# Mutating a minibinder against pyruvate carboxylase subunit B

The target is pyruvate carboxylase subunit B from Geoglobus acetivorans, possibly a single domain of it.

Target sequence: MSVYHDLKKSLEKYFEDVREGGFSYKRIEWELDNLIYPYIGNFLATGDISRDEARELFRYCEERLKEFREDL

Starting binder sequence: MLTPEEKLIESLSLLKAVAFYKEIESLGEASEEELLDYWATEFVDIIKKGDSGLTDEELEKIRQIHKKVVRRYVEKNQ

The predicted pose of the binder on its target:
Amino acid sequence: MSVYHDLKKSLEKYFEDVREGGFSYKRIEWELDNLIYPYIGNFLATGDISRDEARELFRYCEERLKEFREDL
Amino acid sequence: MLTPEEKLIESLSLLKAVAFYKEIESLGEASEEELLDYWATEFVDIIKKGDSGLTDEELEKIRQIHKKVVRRYVEKNQ
């Protein structure tokens, strides 16, 4: 119900689709830097999510991004 | 059936719709369509910077996907 919840669910879907599609680390990194992080930043600027919530969303994205970089 | 690229565009468009929901909700009917057009153009301009090989035809398809997803989100959240 919260804006944070909706945003988190959307991010979960994004990474699910990226994994299924086999997109590169560079592609994901670019989209985070140029689309997703600015979108999260807009919510923070409007007050729709708290600084702590924004920090958690940014951290989630960074942790998911690392999964695509590691060659395991 | 959506291609993996089209699915990714839908995911990014949904994120944008969620992120800008209050701006969408605060506008009237005519302003809503103009705002959808503005956001879709902005989105495509950003996508184009990340993939210089996209044709104008491909960019227009991306634009329409973006508008469809954002419009549907607004309709669901009335």
């Amino acid at each position: 119900m919260s804006v944070y919840h909706d945003l988190k669910k959307s991010l979960e879907k994004y990474f699910e689709d990226v994994r299924e599609g086999g997109f590169s680390y560079k592609r994901i990194e670019w989209e985070l830097d140029n689309l997703i992080y600015p979108y999260i930043g807009n919510f923070l600027a409007t007050g729709d999510i708290s600084r702590d919530e924004a920090r958690e969303l940014f951290r989630y994205c960074e942790e998911r991004l690392k999964e695509f970089r590691e060659d395991l | 059936m959506l291609t993996p690229e089209e699915k990714l565009i839908e995911s990014l468009s949904l994120l944008k719709a969620v992120a800008f929901y209050k701006e969408i909700e605060s506008l009237g009917e005519a302003s809503e369509e103009e705002l959808l057009d503005y956001w879709a153009t902005e989105f495509v301009d950003i996508i184009k910077k990340g993939d210089s090989g996209l044709t104008d035809e491909e960019l227009e398809k991306i634009r329409q996907i973006h508008k469809k997803v954002v419009r549907r989100y607004v309709e669901k959240n009335q």

All structures and binding outcomes here are computed predictions, not measurements.

## 1. G50V

Problem: The binder's Gly50, in helix 2, just grazes the target's Trp30. What does G50V do?

Solution: This candidate is expected to be a weaker binder than the starting design, which remains the current lead. It cannot be placed reliably on the target. Perhaps branched valine crowds the site or resists a backbone shape that glycine allows.

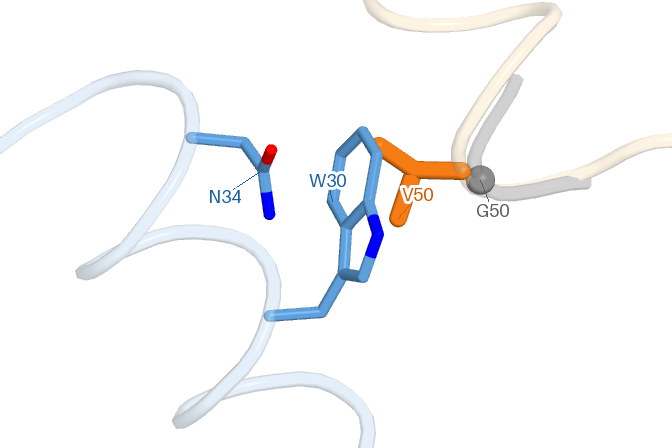
G50V laid onto the earlier pose, with the old residue gray, the new one orange and the target's Trp30 and Asn34 blue. Dashes in these pictures mark polar contacts in a single prediction; the description keeps to bonds found in a majority of the models.

## 2. L8A + K16E

Problem: In binder helix 1, Leu8 rests against the target's Tyr14, Val18 and Phe23, and Lys16 against its Tyr39. How does L8A + K16E fare?

Solution: A much weaker binder is expected, and both mutations are dropped. No dependable binding arrangement emerges. Alanine lacks leucine's reach and glutamate reverses a charge, so either could be responsible.

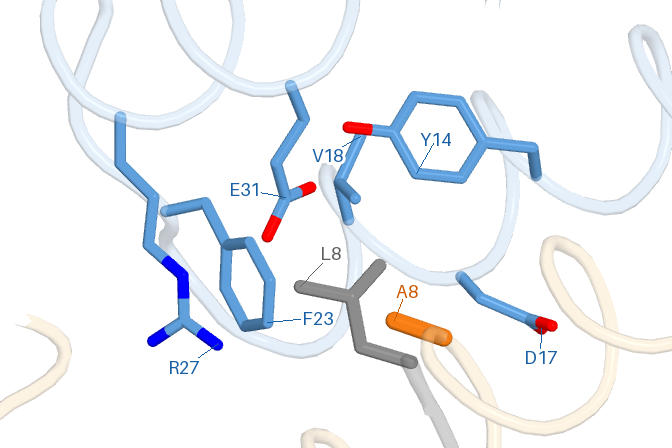
L8A among the target's Tyr14, Val18 and Phe23.

## 3. L15I

Problem: Leu15, midway along binder helix 1, touches the target's Ser10, Leu11, Ile36 and Tyr39. Does swapping it for its isomer, L15I, matter?

Solution: The candidate is expected to be a stronger binder and becomes the current lead. Ile15 keeps those neighbors and adds the target's Tyr14. Branching nearer the backbone probably fits this largely nonpolar patch better.

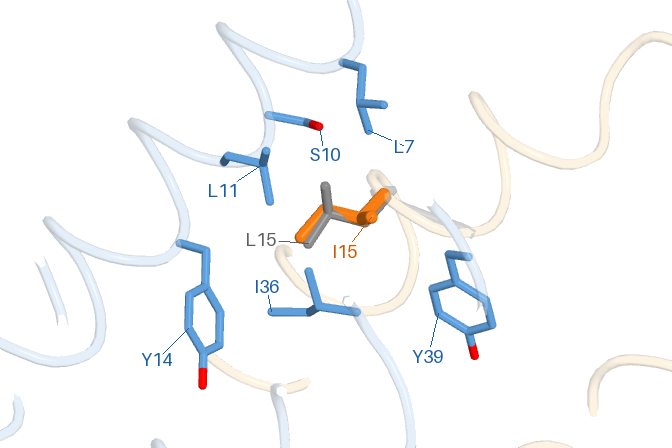
L15I with the target's Ser10, Leu11, Tyr14, Ile36 and Tyr39.

## 4. W39F

Problem: Trp39, in binder helix 2, has no lasting contact with the target. What follows from W39F?

Solution: Binding is expected to be about the same, and the current lead keeps tryptophan. Phe39 also stays clear of the target, which may be why the smaller ring is tolerated.

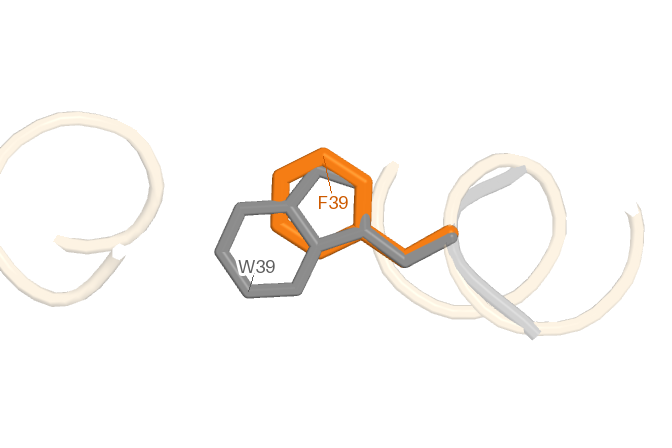
W39F, with no target residue near enough to draw.

## 5. E5W

Problem: Glu5, early in binder helix 1, touches the target's Phe23 and forms a salt bridge with its Arg27. What happens with E5W?

Solution: This is expected to be a weaker binder, so Glu5 stays. The binder sits differently, with Trp5 against the target's Glu31 and Leu35. Trading a charge for a bulky ring may push it into a less favorable position.

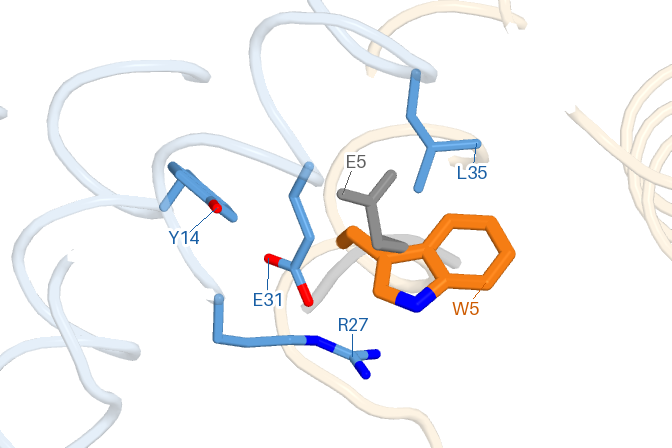
E5W with the old binder laid onto the new pose, near the target's Arg27, Glu31 and Leu35.

## 6. S11V

Problem: Ser11, in binder helix 1, lies against the target's Lys13 and Tyr14. How does S11V compare?

Solution: Weaker binding is expected, and serine is retained. Val11 keeps both partners and reaches the target's Ser10, while binder Tyr21 meets target Met1. However, the binder's Leu12, Leu14 and Ile15 lose the target's Glu31, Ser10 and Leu11, respectively. The extra bulk may lever these neighbors away.

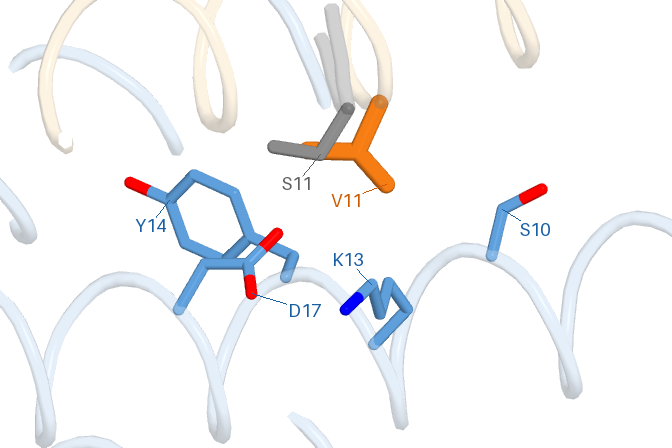
S11V beside the target's Ser10, Lys13, Tyr14 and Asp17.

## 7. E23K

Problem: Glu23, in binder helix 1, has no regular partner on the target. What does the charge reversal E23K bring?

Solution: It is expected to give a stronger binder and joins L15I in the current lead. Lys23 has no regular partner either. The binder's Lys7, Val18 and Tyr21 gain the target's Asp17, Val3 and Met1, respectively, while its Leu12 and Ile15 shed some contacts. Long-range attraction to this acidic target is plausible, but no direct contact explains the result.

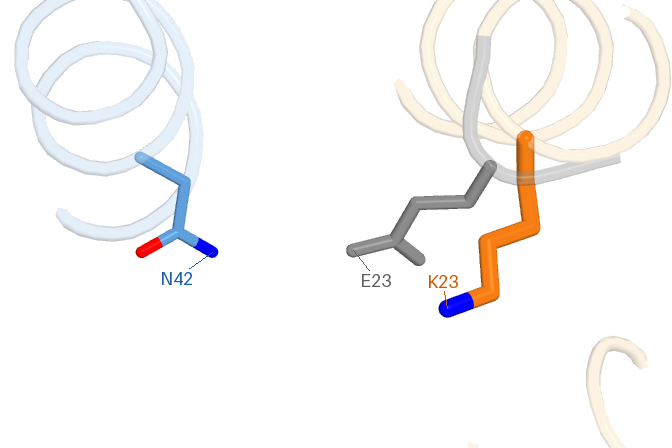
E23K near the target's Asn42.

## 8. K16Y + A19I

Problem: In binder helix 1, Lys16 and Ala19 both meet the target's Tyr39, and Ala19 also meets its Phe43. What comes of K16Y + A19I?

Solution: The candidate is expected to be a much weaker binder and is set aside. Both new residues touch the same rings as before, but contacts shift elsewhere, including losses at the target's Met1, Val3 and Glu31. Added bulk may disturb the helix's seating, though neither mutation can be singled out.

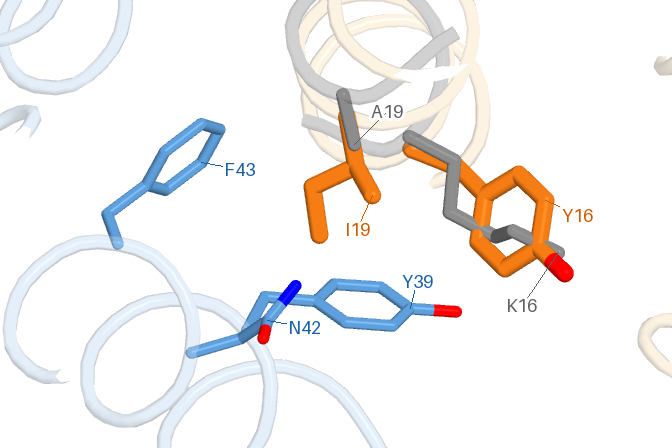
K16Y + A19I facing the target's Tyr39, Asn42 and Phe43.

## 9. E42L + F43L

Problem: In binder helix 2, Glu42 hydrogen-bonds to the target's Tyr39, and Phe43 leans on its Leu35. Where does E42L + F43L leave the design?

Solution: It is expected to bind much more weakly, so the current lead stands. Its placement on the target is uncertain. Leucine cannot make glutamate's hydrogen bond and offers less surface than phenylalanine, and either loss might matter.

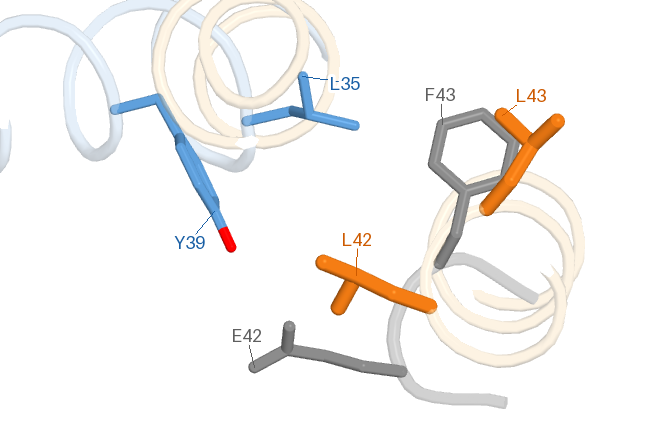
E42L + F43L laid onto the earlier pose, by the target's Leu35 and Tyr39.

## 10. A19Y

Problem: The binder's Ala19 sits against the target's Tyr39 and Phe43. How does A19Y, another aromatic ring, suit that spot?

Solution: A weaker binder is expected, and alanine stays. Tyr19 keeps both neighbors and adds the target's Asn42, but the contacts that arrived with E23K disappear. Together with the candidate carrying A19I, this suggests that a small residue lets the helix sit closer.

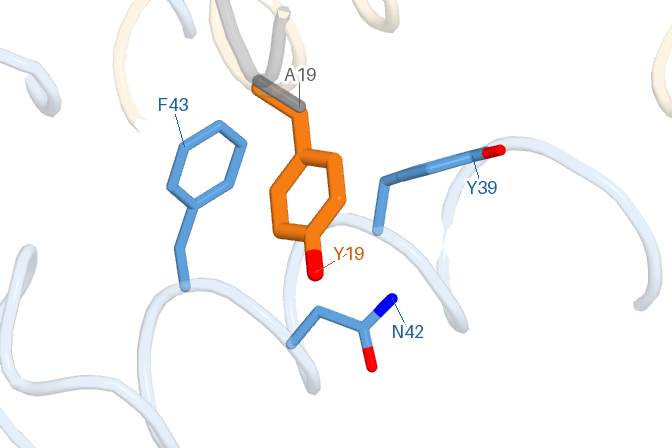
A19Y against the target's Tyr39, Asn42 and Phe43.

## 11. K7I

Problem: Lys7, in binder helix 1, touches the target's Asp17 and has a backbone hydrogen bond with its Lys13. What is the effect of K7I?

Solution: The result is expected to be a weaker binder and is not kept. Ile7 still touches Asp17, but the hydrogen bond is gone, and the binder's Ile15 and Val18 lose the target's Tyr39 and Val3. In this particular design, lysine may help position the helix.

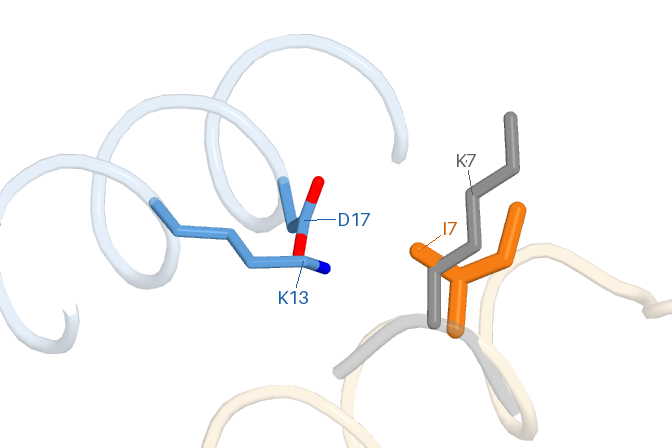
K7I next to the target's Lys13 and Asp17.

## 12. Y73F

Problem: Tyr73, in binder helix 3, rests on the target's Asp6 and hydrogen-bonds to it. How does the design respond to Y73F?

Solution: It is expected to be a much weaker binder, so tyrosine remains. Phe73 hardly reaches Asp6, and contacts elsewhere with the target's Met1, Val3 and Asp17 slip. Since only a hydroxyl is removed, its bond to the carboxylate is probably an important anchor.

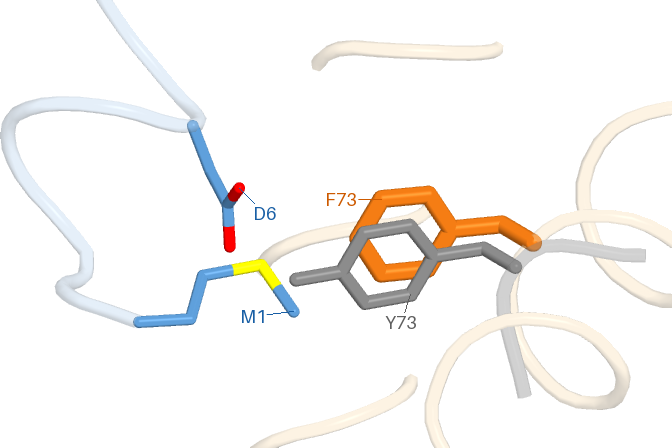
Y73F with the target's Met1 and Asp6.

## 13. L14T + G50V

Problem: The binder's Leu14, in helix 1, brushes the target's Ser10, as its Gly50 does the target's Trp30. What does L14T + G50V yield?

Solution: Much weaker binding is expected, and neither mutation is carried forward. No trustworthy pose is found, as with G50V alone. Threonine's low helix preference could add to the cost, but its share is not isolated.

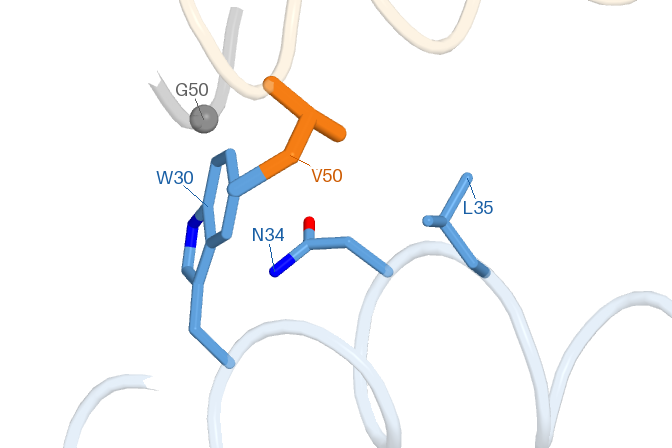
G50V near the target's Trp30, Asn34 and Leu35.

## 14. K16A

Problem: The binder's Lys16 lies along the target's Tyr39. What happens when K16A trims it to a methyl group?

Solution: The candidate is expected to bind about as well as the current lead, which keeps lysine. Ala16 still touches Tyr39, while other contacts come and go. Lysine's length and charge seem dispensable here.

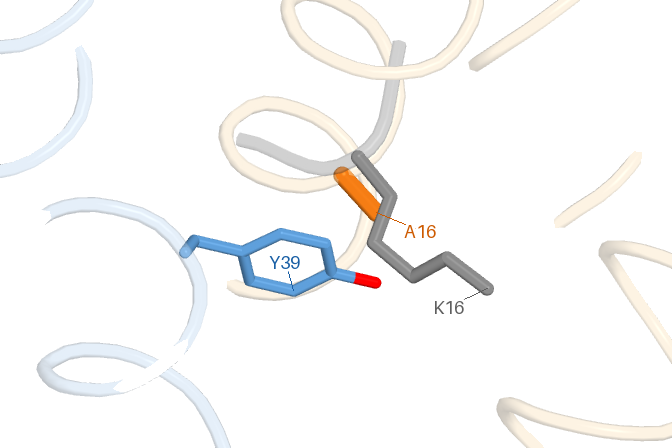
K16A beside the target's Tyr39.

## 15. L8R + K67V

Problem: The binder's Leu8 contacts the target's Tyr14, Val18 and Phe23, while Lys67, in binder helix 3, has no consistent target contact. How does L8R + K67V turn out?

Solution: This candidate is expected to be a much stronger binder and becomes the current lead. Arg8 gives up Tyr14, keeps Val18 and Phe23, and forms a salt bridge with the target's Glu31, despite the like charge of target Arg27 nearby. Arg27 now pairs with the binder's Asp51 instead of its Glu5. Val67 stays off the interface, so arginine's long stem and charged tip offer the likelier explanation, though neither mutation is tested alone.

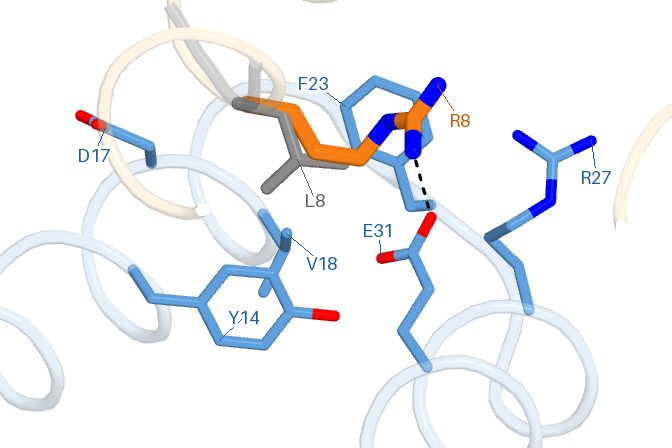
L8R among the target's Val18, Phe23, Arg27 and Glu31.

## 16. K7I

Problem: In the current lead, binder Lys7 touches only the target's Asp17. What does K7I do in this setting?

Solution: Binding is expected to be essentially unchanged, and lysine stays. Ile7 maintains that contact, while binder Pro4 loses target Gly21. The backbone hydrogen bond lost in candidate 11 is already absent, which may explain why the same mutation is now tolerated.

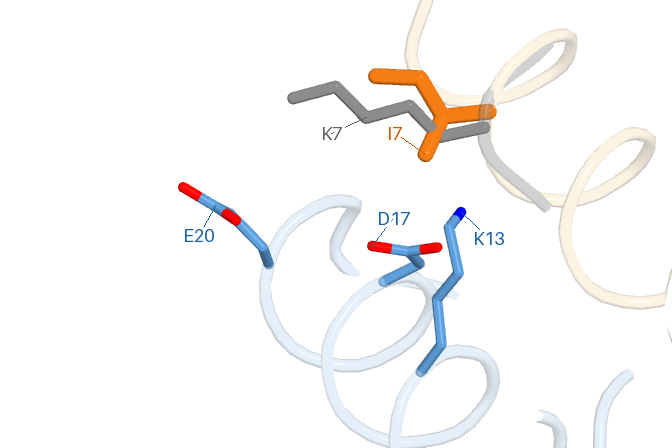
K7I with the target's Lys13, Asp17 and Glu20.

## 17. K16A + K22E

Problem: In binder helix 1, Lys16 now touches and hydrogen-bonds to the target's Tyr39. Binder Lys22 meets the target's Met1 and Val3 and forms a salt bridge with its Asp48. What about K16A + K22E?

Solution: A weaker binder is expected, so the current lead holds. Ala16 touches Tyr39 without the hydrogen bond, and Glu22 meets the target's Val3 and Phe43 while bringing negative charge near Asp48. Repulsion is the likely cause, although K16A was neutral only in an earlier design lacking that hydrogen bond.

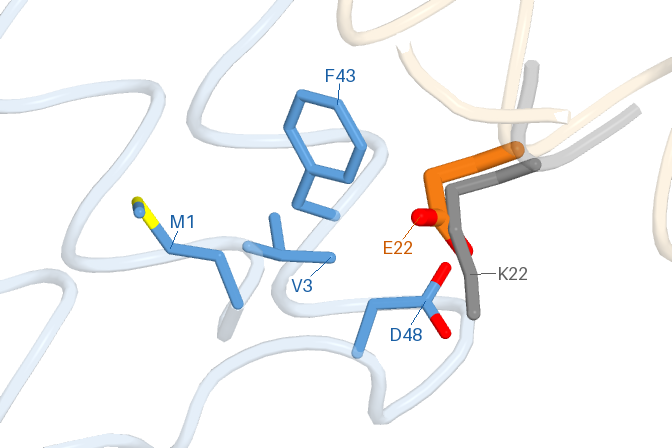
K22E near the target's Met1, Val3, Phe43 and Asp48.

## The final design and what the target wants

The best design is candidate 15, carrying L8R + L15I + E23K + K67V. It has a confidently modelled interface and is expected to be a much stronger binder than the start.

Final binder sequence: MLTPEEKRIESLSLIKAVAFYKKIESLGEASEEELLDYWATEFVDIIKKGDSGLTDEELEKIRQIHVKVVRRYVEKNQ

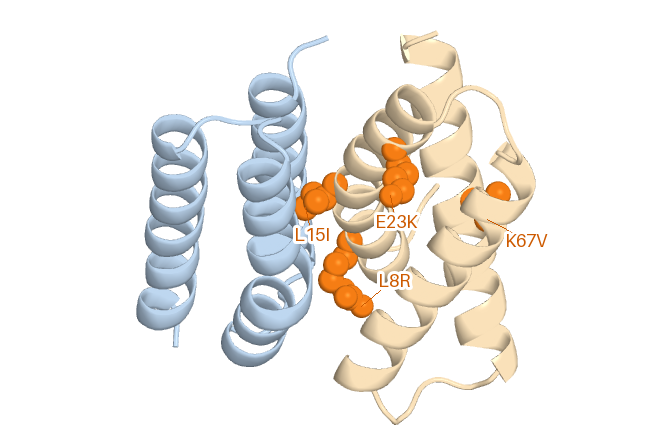
The final complex, with the target pale blue, the binder pale orange and the mutated side chains as orange spheres.

The predictions favor a binder whose first helix carries most of the interface, with isoleucine at position 15 against the target's Ile36 and small residues at 11 and 19. They also favor positive charge along that helix: arginine at 8 by the target's Glu31, lysine at 22 by its Asp48, and lysine at 23. The evidence for 8 and 22 comes from paired mutations.

The other helices supply support. Binder Tyr73 appears to need its hydroxyl for the target's Asp6, and binder Glu42 and Phe43 are best kept together against the target's Tyr39 and Leu35.

The predictions disfavor valine at binder positions 11 and 50, tryptophan at 5, bulk at 19 and, probably, an acid at 22. Positions 7, 16 and 39 tolerate some substitutions, although at 7 that depends on the rest of the design.